A lysine held between binder aspartates marks one end of the site on this target, a DUF2200 domain-containing protein from Bacillota. From there, the second helix of a 67-residue minibinder runs across a hydrophobic patch toward the target's N-terminus.

Target sequence: MKKKDITQMAFRDLYPLYIQKVERKGHSQSEVNQIIYWLTGYNDQLLSEQIETGATLANFFQNAPHINENTALIKGSIFGIHVENIQDPLVQEIRYLDKLIDELAHNKTMEQILRSEIS

Starting binder: QSVLDAIEQNMRQRERAKRRAERALDRARREGGSSERLDELDDALSDQVSAIEMMITMARFLRRQAQ

Here is the predicted structure of the unmutated complex.
Amino acid sequence: MKKKDITQMAFRDLYPLYIQKVERKGHSQSEVNQIIYWLTGYNDQLLSEQIETGATLANFFQNAPHINENTALIKGSIFGIHVENIQDPLVQEIRYLDKLIDELAHNKTMEQILRSEIS
Amino acid sequence: QSVLDAIEQNMRQRERAKRRAERALDRARREGGSSERLDELDDALSDQVSAIEMMITMARFLRRQAQ
């Protein structure tokens, strides 16, 4: 049952798709990485390790050093679902990433995307 | 299986939307649409391409798990 769950998909299978999505809109892999760092507390080395080892989405978020508390400020829809209404924390974290990448693809600035307690 | 069926149905809907966006963009180019209109249509097409690529990847994963 759980083996057919999307959370068991490898993060490295989605990562290039995020990059391609933002590059079609004139943005860069570096900007995708900055979103990931903000969301998860990963750095370049730790992110590379998750990709190289084939971490599942479940493990990717479970192994994250620190899920940013300002994710509570993320509101709005992605794929027709309002992210603030998602009950499963793992599914919600995956959709937070989807939402932030979509914001970059729609030309939000990094200041707008990376929610700040100062703003 | 039903999750895979839902993904494939959504993907077919996205493919239809992609073709509609392609036709609209093609028509706007032939008719001399404004740069703003052309950008809007290109953005819509790009959104469908990205969604379709994501769904293909998920479907491939789910099919491999079924084998």

The structures and binding effects described here all come from computation, and none has been measured.

## Trial 1: D43Y/D47Q

Binder D43 and D47 both form salt bridges with target K25, and D47 also hydrogen-bonds to target H106. Replacing both is predicted to impair binding greatly, and the variant cannot be placed reliably. Lost negative charge is a likely cause, though the swaps cannot be judged separately.

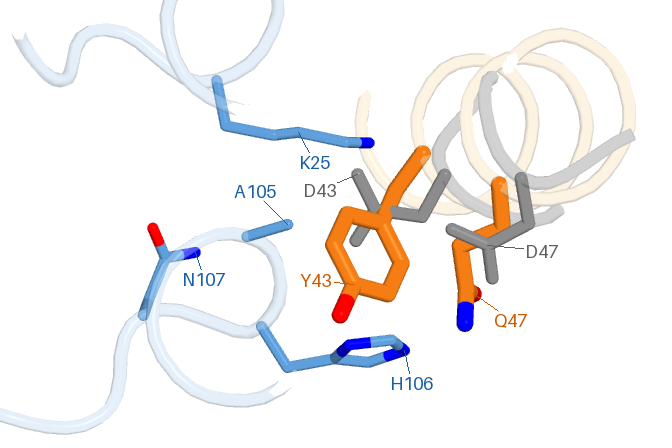
D43Y/D47Q near target K25 and H106, with old side chains in gray, new ones in orange and target residues in blue. Each close-up shows one of several predicted models, with close polar atoms joined by dashes; the description keeps to bonds found in a majority of the models.

## Trial 2: V49I/M55L

In the starting binder, V49 rests against target R24, while M55 has no consistent partner. The pair brings a predicted gain and becomes the current lead. I49 still meets R24 and L55 remains unengaged, so the contacts neither explain the gain nor assign it to either swap.

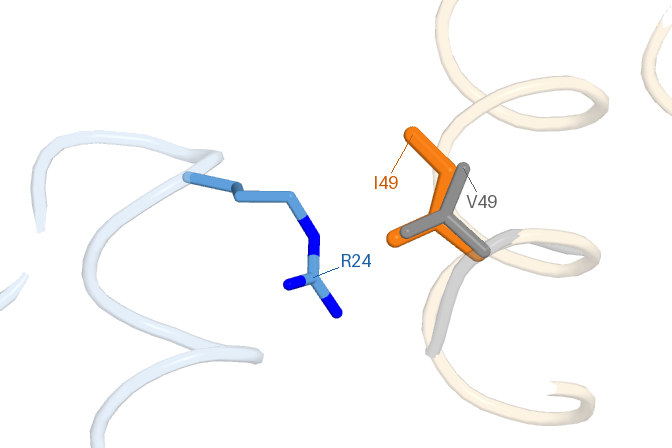
V49I beside target R24.

## Trial 3: D43Q

A neutral amide replaces the binder aspartate at 43 that pairs with target K25. The predicted effect is strongly negative. Q43 touches K25 without a salt bridge, and distant contacts shift, with binder M58 leaving target M9. This basic end of the site probably favors a negative charge.

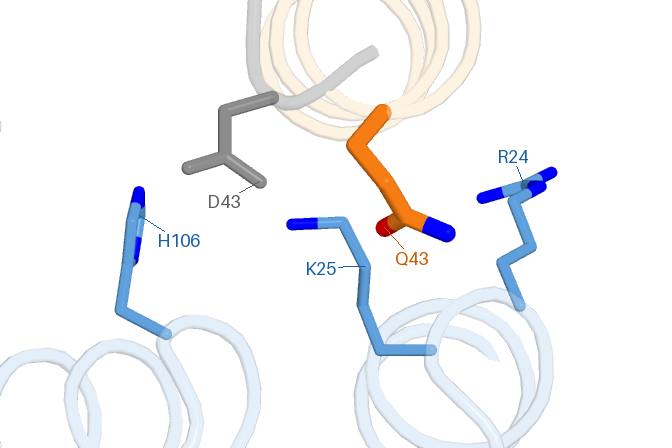
D43Q with target R24, K25 and H106.

## Trial 4: S50Q

Binder S50 sits against target K21 and hydrogen-bonds to target R24. Glutamine produces a large predicted loss, with no dependable binding arrangement. It can also form hydrogen bonds, but may be too long for the space serine occupies.

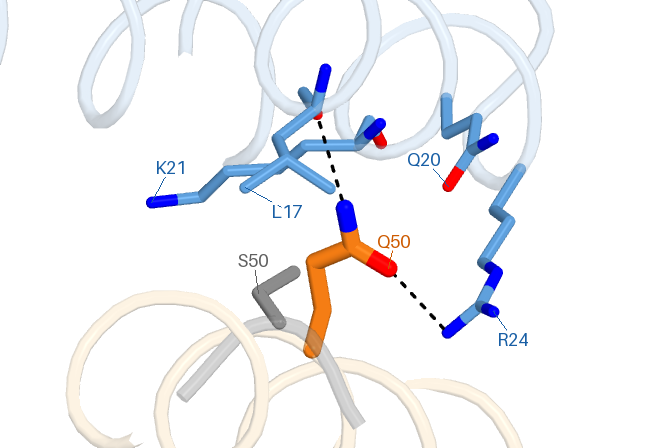
S50Q among target L17, Q20, K21 and R24.

## Trial 5: T57P

Binder T57 lies within the interface helix, against target L17. Proline is predicted to impair binding. P57 only grazes target M9 and L17, and contacts rearrange along the helix. Lacking a backbone amide hydrogen, proline probably distorts that helix.

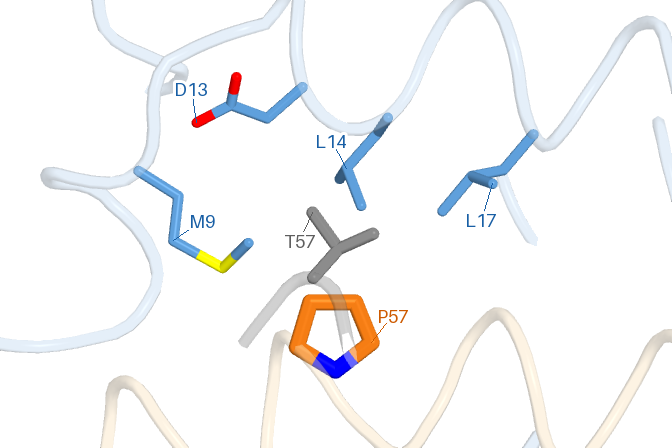
T57P facing target M9, D13, L14 and L17.

## Trial 6: F61L

The ring of binder F61 covers target I6, Q8 and M9. With leucine, the predicted loss is large and the binder's placement becomes uncertain. A smaller, branched side chain may be unable to replace the ring's broad, flat surface.

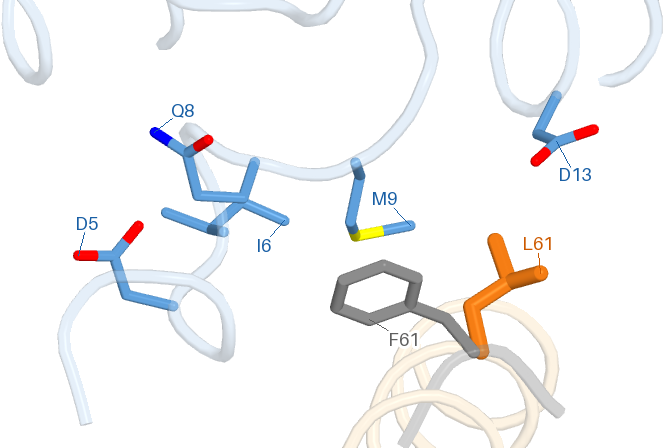
F61L near target I6, Q8 and M9.

## Trial 7: S50V

Valine replaces binder S50, the neighbor of target K21 and hydrogen-bond partner of R24. The predicted effect is sharply negative, and no trustworthy complex emerges. Even this modest enlargement may crowd the site, and it also removes the hydroxyl.

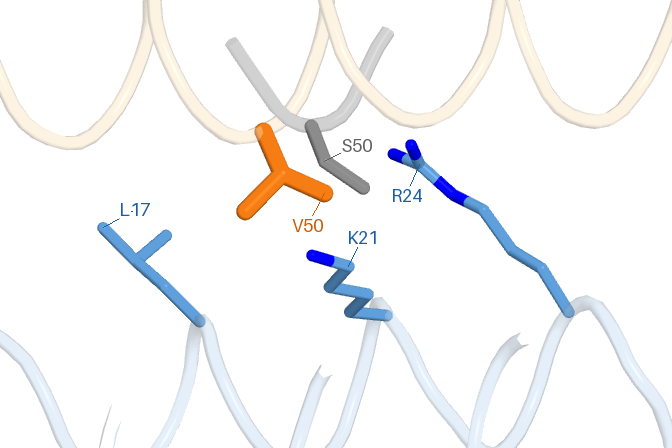
S50V with target L17, K21 and R24.

## Trial 8: S50L

Leucine takes the same serine's place beside target K21 and R24. It is predicted to impair binding severely, leaving the binder's position unresolved. Glutamine, valine and leucine all exceed serine in size and lack its hydroxyl, so fit, hydrogen bonding or both probably matter.

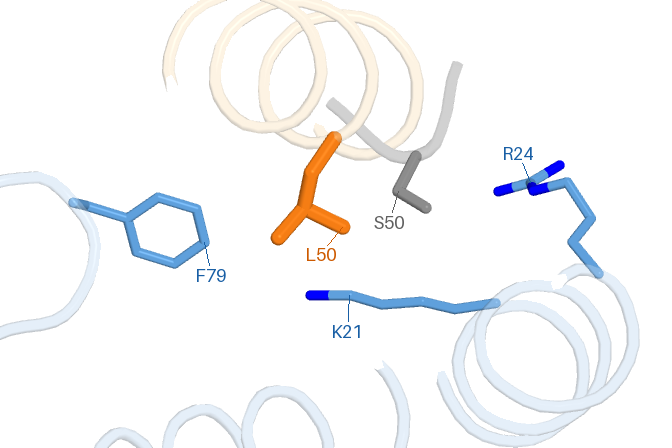
S50L alongside target K21, R24 and F79.

## Trial 9: S46L

In the current lead, binder S46 only brushes target R24 and K25. Leucine is predicted to improve binding and is carried forward. L46 settles against both residues, plausibly on the hydrocarbon stems of their side chains, and binder M54 gains contact with target Y18.

Binder D43 now touches K25 without a salt bridge. That particular bridge therefore seems dispensable here, although the nearby charge may still help.

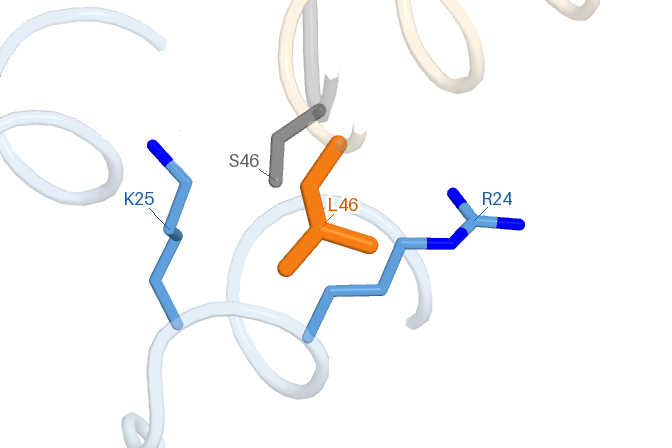
S46L next to target R24 and K25.

## Trial 10: F61Y

This swap adds a hydroxyl to binder F61, which now lies against target Q8 and M9. The result is a predicted loss. Y61 keeps the same partners, so the contacts offer no explanation. The penalty is milder than with leucine, suggesting that the ring helps while the hydroxyl is poorly accommodated.

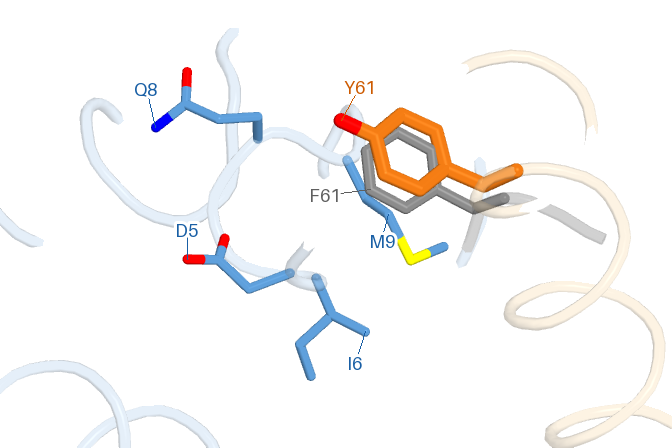
F61Y beside target D5, I6, Q8 and M9.

## Trial 11: L62M

Binder L62 contacts target D5 and I6. Methionine leaves predicted binding essentially unchanged, and the current lead keeps leucine. M62 reaches the same residues, so these similarly sized hydrophobic side chains appear interchangeable here.

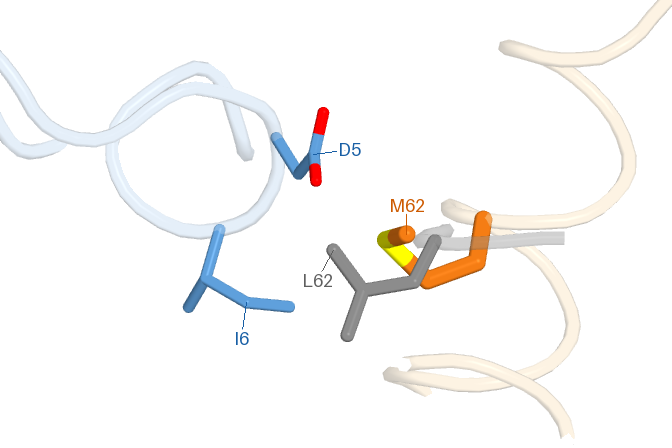
L62M with target D5 and I6.

## Trial 12: E53I/T57L

Binder E53 forms a salt bridge with target R24, and binder T57 leans on target L17. Together the swaps cause a large predicted loss, with no reliable model of the complex. Removing the charge pair could be responsible, as could extra bulk at 57, but neither swap is tested alone.

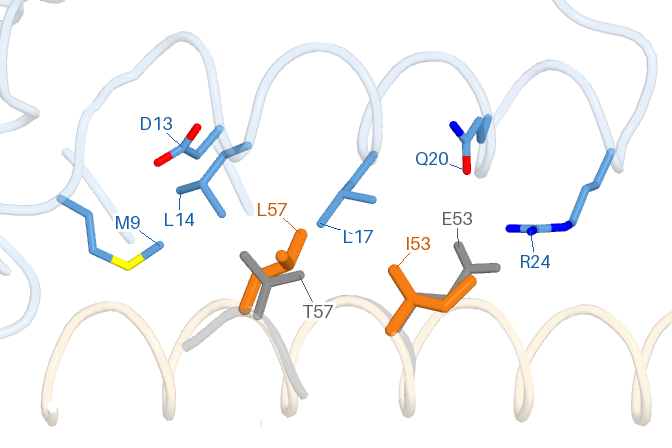
E53I/T57L laid onto the earlier design's pose, near target M9, L17, Q20 and R24.

## Trial 13: Q65L

Near the binder's C-terminus, Q65 makes only glancing contact with target K4. The predicted effect of leucine is neutral, and the swap is not kept. L65 sits more fully against K4, while binder M58 loses target M9. These changes may offset each other, or this edge may contribute little.

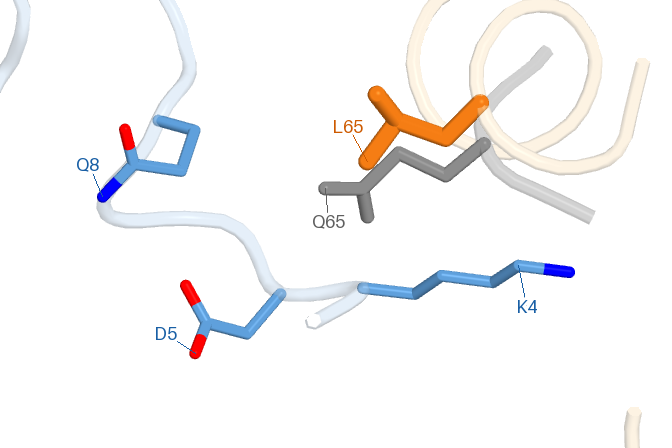
Q65L near target K4, D5 and Q8.

## Trial 14: D47E

Binder D47 pairs with target K25 and hydrogen-bonds to target H106, and glutamate keeps its charge while adding a methylene. The swap is predicted to impair binding greatly, and the variant has no convincing placement. Charge alone seems insufficient: aspartate's shorter reach probably positions the carboxylate for both partners.

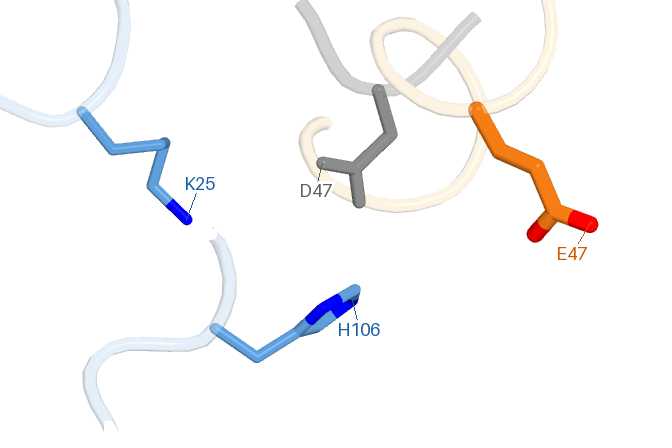
D47E facing target K25 and H106.

## Trial 15: M54Q

Binder M54 lies against target L17 and Y18, in the hydrophobic middle of the site. Glutamine gives a predicted gain and joins the current lead. Q54 contacts target L14 and F79 and hydrogen-bonds to target D98. Binder D47, L55 and T57 also gain packing against target H106, F79 and M9, respectively.

The likely advantage is that glutamine fills about as much space as methionine while offering a hydrogen-bond donor to the nearby acid.

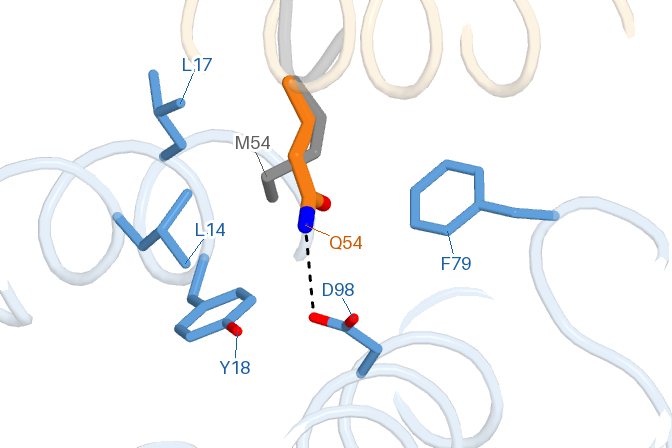
M54Q among target L14, L17, Y18, F79 and D98.

## Trial 16: M58E

Binder M58 rests on target I6 and M9. The predicted effect of glutamate is positive, and the swap is retained. E58 preserves both contacts and adds a salt bridge with target R95, though it also approaches the negatively charged target D98. Its stem probably maintains the packing while the new charge pair outweighs that repulsion.

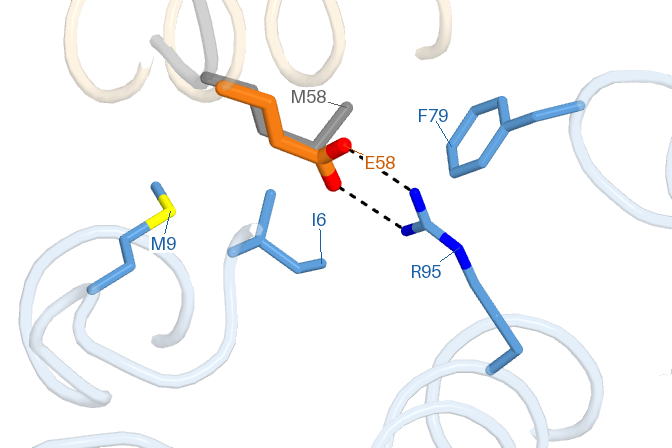
M58E with target I6, M9, F79 and R95.

## The resulting design

The best design overall carries S46L/V49I/M54Q/M55L/M58E. It shows a large predicted gain over the starting binder, and its interface is modelled with confidence.

Final binder: QSVLDAIEQNMRQRERAKRRAERALDRARREGGSSERLDELDDALLDQISAIEQLITEARFLRRQAQ

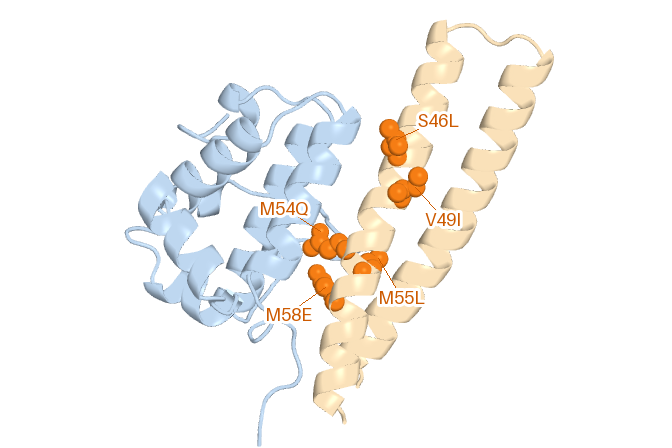
The whole final complex, with the target in pale blue, the binder in pale orange and side chains that differ from the start as orange spheres.

## What this target wants

At the basic end, around target R24 and K25, the predictions favor acidic binder residues with hydrophobic support. That means aspartate at 47, a retained charge at 43, leucine at 46 and a small serine at 50 to hydrogen-bond with R24. Binder E53 also pairs with R24, although the case for keeping it rests on a double swap.

In the middle, they favor side chains that combine packing with a polar tip: binder Q54 reaching target D98, and binder E58 reaching target R95. Binder T57 lies on target M9 and L17, while binder L55 and N10, from the first helix, meet target F79. V49I/M55L is supported only as a pair.

Toward the target's N-terminus, they favor phenylalanine at binder position 61, accept leucine or methionine at 62, and do not distinguish glutamine from leucine at 65. They argue against neutralizing the binder's interface acids, lengthening D47, enlarging S50, placing proline at 57, or exchanging F61 for leucine or tyrosine.